User: A phenylalanine sits on a strand at the heart of this site, with acidic residues and a helix nearby. The target is the HicB family antitoxin of a type II toxin-antitoxin system from Aerococcus sanguinicola, and the binder is a nanobody.

Target sequence: MKKLIYPCLIREEDNVYYAEFPDFESCFTDGETFDEAVANAKDLLEGILVVYAKQGKDFPVASRVHGSEEARMVLLEGNLD

Starting nanobody: QVQLVESGGGSVQPGGSLRLSCVVSGYVSSVGAMGWFRQVPGKGLEWVSGILLRSGGTYYADSVKGRFTISQDNAKNTVYLQMNSLKPEDTAMYYCAATRKNHVTPLLYDYWGKGTQVTVSS

This is the structural model for those sequences.
């Protein structure tokens, strides 16, 4: 089983928590709470990784990103198994 | 269980505008996100724009930012793509897509429309 860990940036705007992955183009989700956004982002990450595996694409190397006042960084693990 | 029907395509000169519509029917309450894709003959699908229906969050490919606007009308179960400042390279078949997930992504769509043609030429 291979563990794949990627940073996820989460920002709050108008009581919505928006999540995005810097290492994956055009991959976004949200939640009404921080915890919901994290859960949705984890589900999204695992879905993306399954598609990469099916297509035989190399997984991106995780970026080194930092949180800020505007966006918190959370490391999320995706599991292909 | 969910059907998508696009409309609003047509021919227009460079610099012109078109508004695409995508009407959702069937089990509409199950749809969490929608998007627009386009395809030039002989090429792969290109993601254009997406919307998270619950939050209203909107997202765009770099090639269309500032020119295209995605929006929703929940009362009509319809998502729109307003396309302004059209260029010849925007010529393509445009497809509406929907997913049950609360995700905007180029990869994870459950339902697809049949497409509507947009042609930009002088």
């Amino acid at each position: 089983m291979k563990k794949l860990i990627y940073p996820c940036l989460i920002r709050e705007e108008d009581n919505v928590y928006y999540a995005e992955f810097p290492d994956f183009e055009s991959c976004f989700t949200d939640g009404e709470t921080f915890d919901e956004a994290v859960a949705n982002a984890k589900d999204l990450l695992e879905g993306i990784l399954v598609v990469y595996a099916k297509q035989g694409k190399d997984f991106p190397v995780a970026s080194r990103v930092h949180g800020s006042e505007e966006a918190r960084m959370v490391l999320l693990e995706g599991n292909l198994d | 269980q969910v059907q998508l029907v696009e409309s609003g395509g047509g021919s227009v000169q460079p610099g012109g505008s078109l508004r695409l519509s995508c009407v959702v029917s069937g089990y509409v309450s199950s749809v969490g996100a929608m998007g627009w894709f386009r395809q030039v003959p002989g090429k792969g699908l290109e993601w254009v724009s997406g919307i998270l229906l619950r939050s209203g969050g909107t997202y765009y490919a770099d090639s269309v930012k500032g020119r295209f606007t995605i929006s929703q009308d929940n009362a009509k179960n319809t998502v729109y793509l307003q396309m302004n400042s059209l260029k010849p390279e925007d010529t393509a078949m445009y497809y509406c897509a929907a997913t049950r997930k609360n995700h905007v992504t180029p990869l994870l769509y459950d339902y697809w429309g049949k497409g509507t043609q947009v042609t930009v030429s002088s």

How do they meet?

Model: All structures and binding outcomes here are computer predictions, not measurements. Numbering runs sequentially along each chain, without an antibody scheme.

The phenylalanine is the target's Phe28. The nanobody's CDR2 lies against that strand through Asp30, while CDR3 pairs with the strand's backbone and reaches the helix from Asp43 to Val51.

User: Characterise the predicted outcome of Gly57 to Arg with Pro106 to Asp.

Model: Improved binding is predicted, and this variant becomes the current lead. In CDR2, Gly57 only grazes the target's Tyr18, whereas arginine rests against that ring and forms a salt bridge with target Glu13. In CDR3, Asp106 keeps proline's contact with target Ser26. The arginine offers the more obvious explanation, but neither mutation is tested alone.

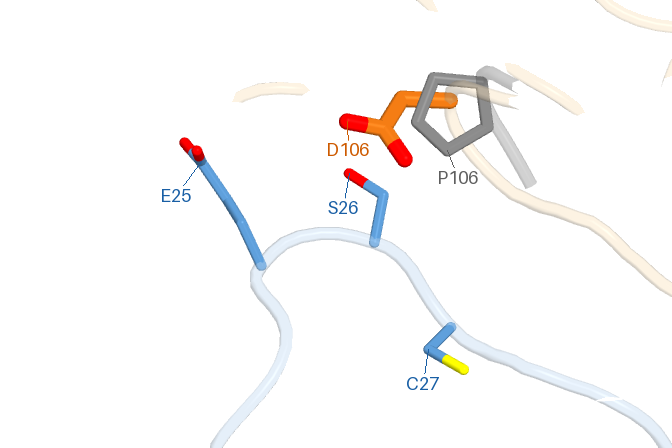
Pro106 to Asp beside target Glu25, Ser26 and Cys27, with the old side chain gray, the new one orange and target residues blue. In every panel, a dashed line is a polar contact in that particular model; the discussion ignores those that don't recur across predictions.

User: How do Tyr59 to Trp and Asn102 to Ile together change binding?

Model: They sharply erode predicted binding, leaving no reliable placement on the target. In the current lead, Tyr59 of CDR2 touches target Phe28, and Asn102 of CDR3 hydrogen-bonds to target Thr29 and Asp30. Isoleucine's side chain cannot hydrogen-bond and tryptophan needs more room, so either could contribute.

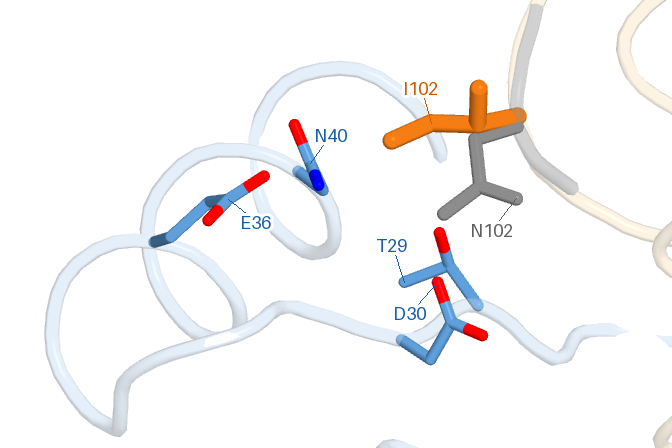
Asn102 to Ile near target Thr29, Asp30, Glu36 and Asn40.

User: Is the variant with His103 to Thr and Leu107 to Glu expected to bind worse?

Model: Yes, far worse, with no dependable docking predicted. Both CDR3 residues face the target's helix, His103 at Leu44 and Leu107 at Ile48, Val51 and Tyr52. One mutation shortens a side chain and the other adds charge, but this pairing cannot separate their effects.

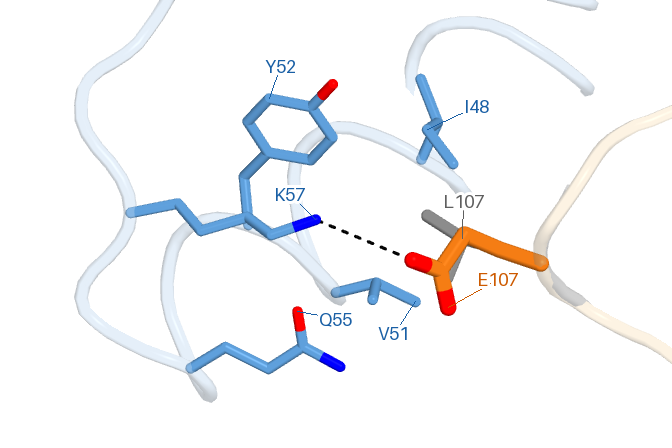
Leu107 to Glu near target Ile48, Val51, Tyr52, Gln55 and Lys57.

User: What is the outcome of Tyr59 to Leu with Leu108 to Ile?

Model: Predicted binding is essentially unchanged, so the current lead stays. Leu59 keeps tyrosine's contact with target Phe28 and adds Ser26 and Cys27. In CDR3, Ile108 touches target Gly47 and Val51, where leucine touches Gly47 and Ile48. Both replacements seem to preserve nonpolar contact, though opposing effects could cancel.

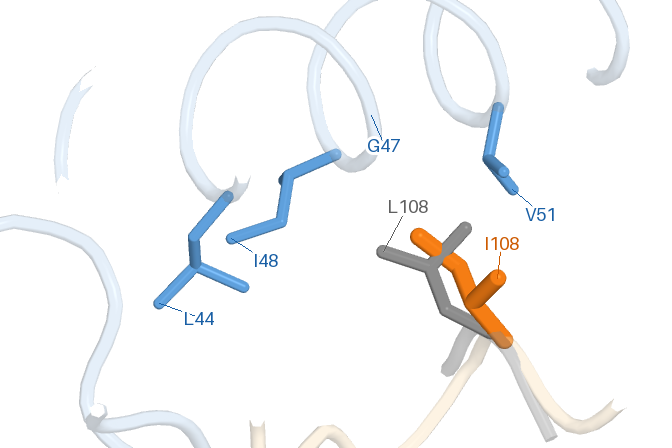
Leu108 to Ile beside target Leu44, Gly47, Ile48 and Val51.

User: Explain what Leu52 to Asp with Asn102 to Ile does to binding.

Model: The pair severely weakens predicted binding, and no convincing complex emerges. Leu52 of CDR2 lies against target Thr29 and Asp30, the residues that Asn102 hydrogen-bonds to. Aspartate there may repel Asp30, while isoleucine removes a polar partner. Either or both could be responsible.

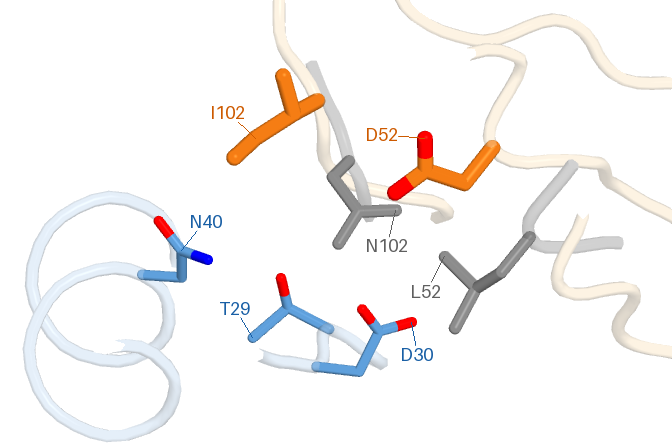
Leu52 to Asp and Asn102 to Ile near target Thr29, Asp30 and Asn40.

User: Will Gly32 to Tyr with His103 to Asn bind worse?

Model: Yes, much worse in the prediction, which finds no trustworthy arrangement. Gly32 in CDR1 has no consistent target contact, so a large ring there might crowd the nanobody's own loops. Asparagine might also cover target Leu44 less well than His103 does. The two effects remain entangled.

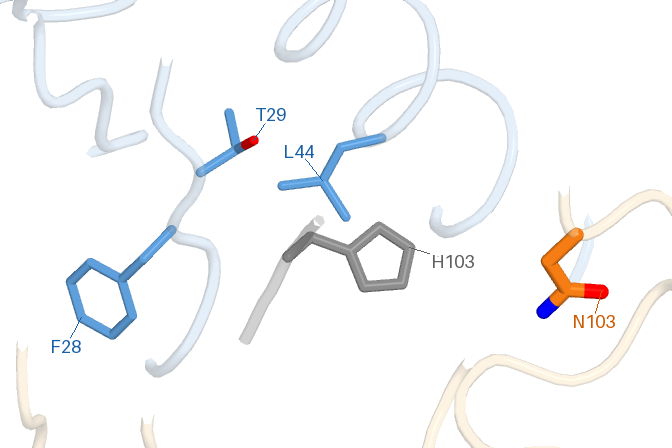
His103 to Asn, laid onto the earlier design's pose, with target Phe28, Thr29 and Leu44.

User: Characterise Tyr59 to Trp on its own.

Model: Impaired binding is predicted. Tryptophan retains tyrosine's contact with target Phe28 and also reaches Tyr18, so the contacts do not explain the decline. The larger ring may fit awkwardly. This loss is milder than when Asn102 to Ile accompanies it, suggesting that the isoleucine adds harm of its own.

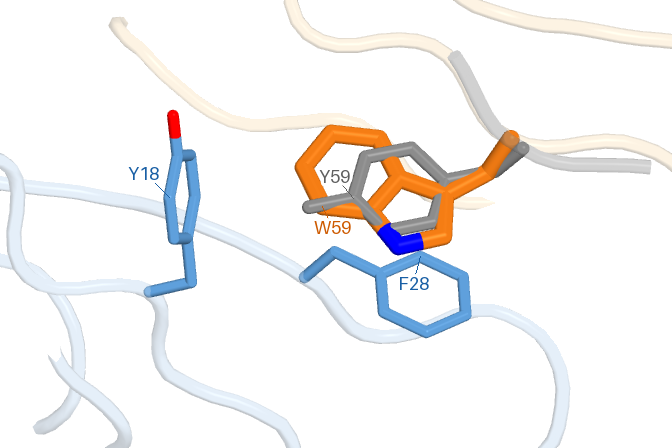
Tyr59 to Trp beside target Tyr18 and Phe28.

User: How does Leu108 to Gly affect binding?

Model: It erodes predicted binding. Leucine covers Gly47 and Ile48 on the target's helix, while glycine makes no lasting contact, and the nanobody's Thr105 also loses target Leu44. A new backbone hydrogen bond from binder Asp106 to target Ser26 apparently cannot compensate. A helix glycine leaves open surface that probably suits a nonpolar side chain from the binder.

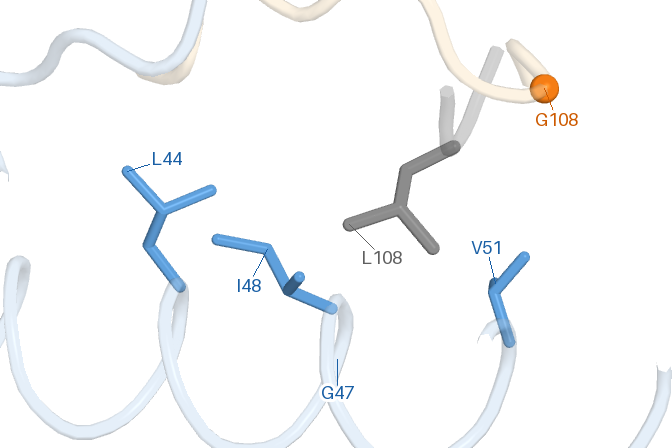
Leu108 to Gly beside target Leu44, Gly47, Ile48 and Val51.

User: Is the Val104 to Ile variant going to bind worse?

Model: Yes, worse, according to the prediction. Both residues at this CDR3 position touch target Phe28 and share a backbone-to-backbone hydrogen bond with it. The unchanged contacts leave the loss unexplained, although the space may be too snug for an extra carbon.

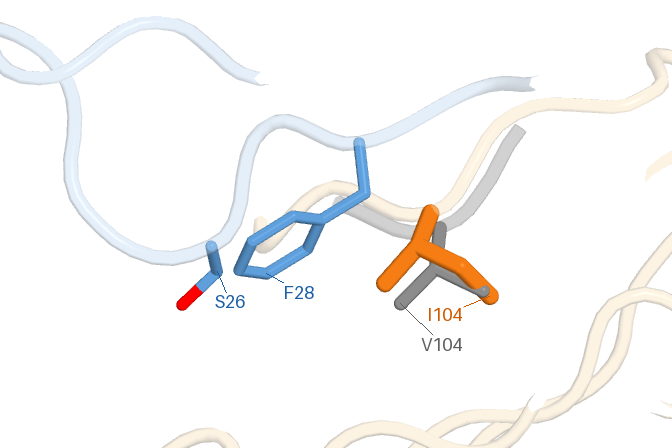
Val104 to Ile beside target Ser26 and Phe28.

User: What comes of Ser55 to Asn with Asn102 to Leu?

Model: Greatly impaired binding is predicted, without a credible bound position. In the current lead, Ser55 of CDR2 touches target Tyr18 and, like Asn102, hydrogen-bonds to target Asp30. Both mutations alter partners of that aspartate. Every nonpolar replacement of Asn102 so far accompanies a large loss, which suggests its polar side chain matters, though each comes with another mutation.

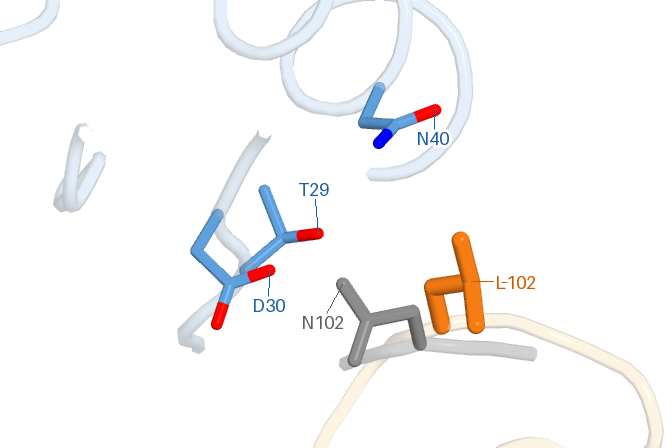
Asn102 to Leu near target Thr29, Asp30 and Asn40.

User: Explain briefly how Arg54 to Ile changes binding.

Model: It lowers predicted binding. Arg54 in CDR2 forms salt bridges with target Asp30 and Glu36, while isoleucine finds no stable partner. Like charges also draw close: binder Arg57 to target Arg11, and binder Asp106 to target Glu25. The cost need not come from the lost bridges, since a branched, nonpolar side chain may itself suit this loop and its acidic surroundings poorly.

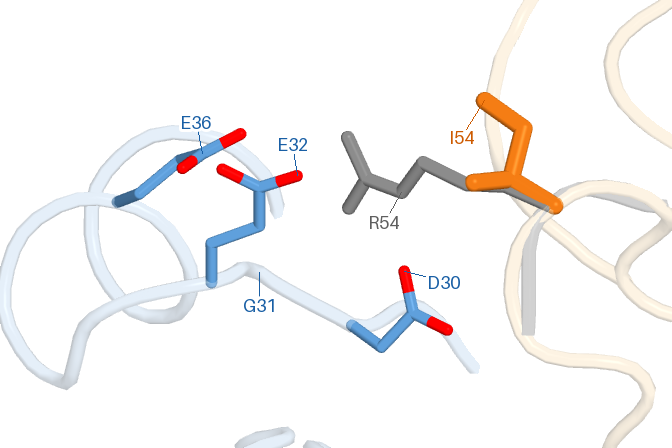
Arg54 to Ile near target Asp30, Gly31, Glu32 and Glu36.

User: Would Leu108 to His bind worse?

Model: Yes, it is modelled as worse. Histidine fails to maintain leucine's contacts with target Gly47 and Ile48, and binder Thr105 again loses target Leu44. With glycine also unfavorable and isoleucine tolerated in a paired variant, this position appears to need an aliphatic side chain.

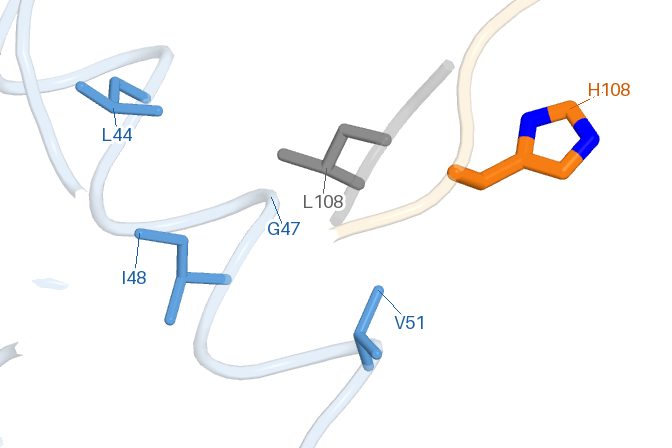
Leu108 to His beside target Leu44, Gly47, Ile48 and Val51.

User: Characterise the outcome of Thr105 to Ser.

Model: Improved binding is predicted, making this the current lead. Threonine in CDR3 presses against target Leu44 and Ile48, whereas serine only brushes those residues and Ser26. The nanobody's His103 gains contact with target Thr29, although binder Arg57 nears the like-charged target Arg11. Losing a methyl group may let the loop settle better, but the contacts give no clear explanation.

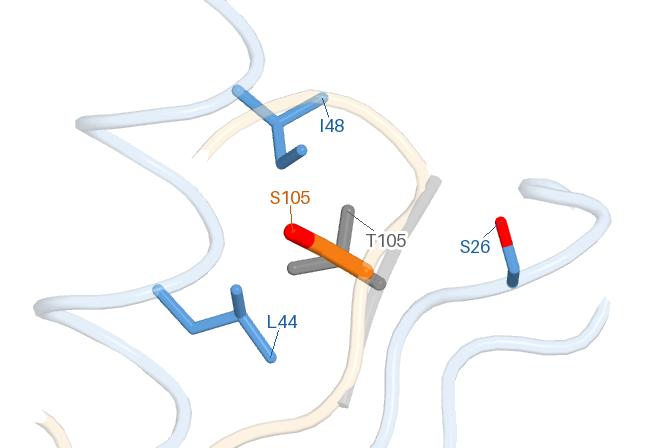
Thr105 to Ser beside target Ser26, Leu44 and Ile48.

User: What do Leu52 to Thr and Arg57 to Ile do together?

Model: They reduce predicted binding. Thr52 hydrogen-bonds to target Asp30 but gives up leucine's contact with Thr29. Ile57 touches target Val16, Tyr18 and Asp30, escaping the nearby charge of Arg11 but losing the Glu13 salt bridge. Target Asp30 gains a hydrogen bond from binder Tyr59, yet loses its bridge to Arg54 and a hydrogen bond from Asn102. That reshuffling may be costly, though neither mutation can be singled out.

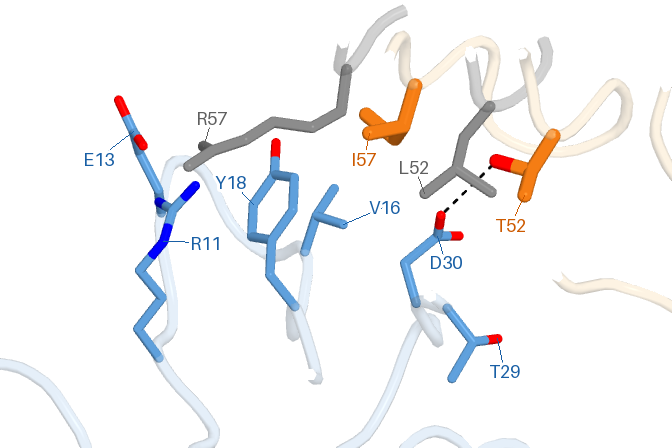
Leu52 to Thr and Arg57 to Ile with target Arg11, Glu13, Val16, Tyr18, Thr29 and Asp30.

User: Is the Arg54 to Gly variant going to bind worse?

Model: No, about equally well in the prediction, and the current lead stays. The salt bridges to target Asp30 and Glu36 disappear, as does binder Ser55's contact with target Tyr18. Those bridges therefore look dispensable. Isoleucine's earlier penalty may reflect its shape or greasiness, although it comes from a design that still has Thr105.

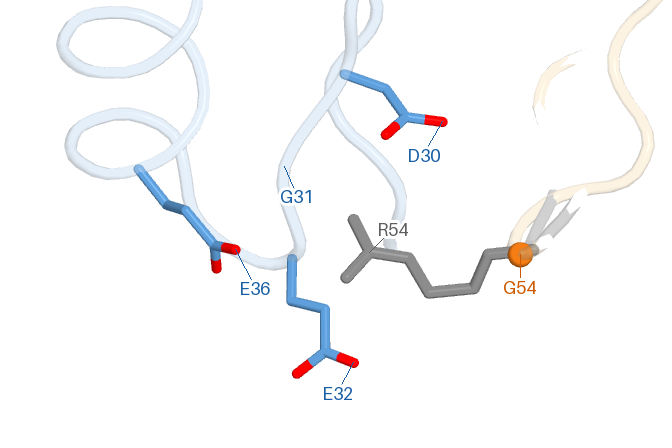
Arg54 to Gly near target Asp30, Gly31, Glu32 and Glu36.

User: What is the outcome of His103 to Arg with Leu107 to Glu?

Model: Predicted binding improves, and this variant becomes the current lead. Arg103 keeps histidine's contact with target Leu44, gives up Thr29 and forms a salt bridge with Asp43. Glu107 loses leucine's contact with target Tyr52, but still lies along Ile48 and Val51 and hydrogen-bonds to Gln55. Both long side chains plausibly cover nonpolar surface while their tips reach polar partners.

Glu107 also appears in the much poorer variant with Thr103, so its effect may depend on position 103 or on Ser105. Neither mutation earns the credit alone.

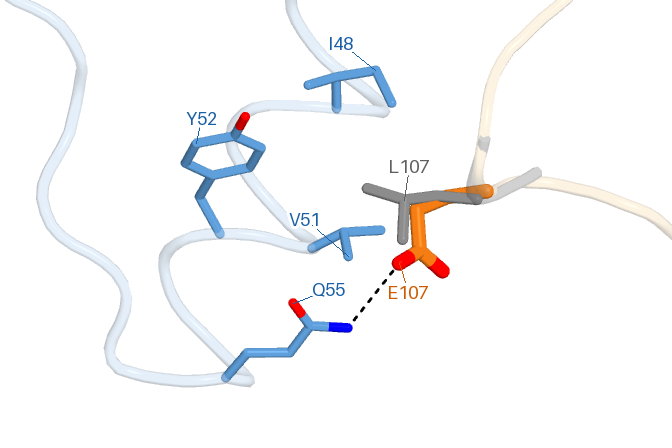
Leu107 to Glu beside target Ile48, Val51, Tyr52 and Gln55.

User: Which design is best overall?

Model: That last variant, which carries Gly57 to Arg, His103 to Arg, Thr105 to Ser, Pro106 to Asp and Leu107 to Glu. It is predicted to bind far better than the starting nanobody, with moderate confidence in the modelled interface.

Final sequence: QVQLVESGGGSVQPGGSLRLSCVVSGYVSSVGAMGWFRQVPGKGLEWVSGILLRSGRTYYADSVKGRFTISQDNAKNTVYLQMNSLKPEDTAMYYCAATRKNRVSDELYDYWGKGTQVTVSS

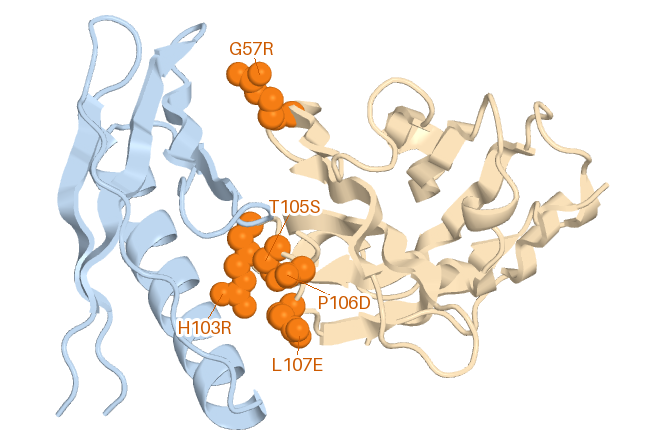
The whole final complex, with the target pale blue, the binder pale orange and side chains that differ from the start as orange spheres.

User: What does this target want from a binder?

Model: Along the target's Phe28 to Asp30 strand, the predictions favor valine at binder position 104, pairing backbones with Phe28, and tyrosine or perhaps leucine at 59. They favor keeping Leu52, Ser55 and Asn102 around target Asp30, though that evidence comes from paired mutations. Arginine at 57 appears to suit target Glu13 and Tyr18, while the arginine at 54 seems optional.

Along the target's helix, they favor an aliphatic residue at binder 108 over Gly47, a small serine at 105, and the combination of Arg103 reaching target Asp43 with Glu107 reaching target Gln55.

They disfavor extra bulk against target Phe28, isoleucine at binder 54, and glycine or histidine at 108. More tentatively, they argue against an acid at 52, nonpolar residues at 102 and short side chains at 103.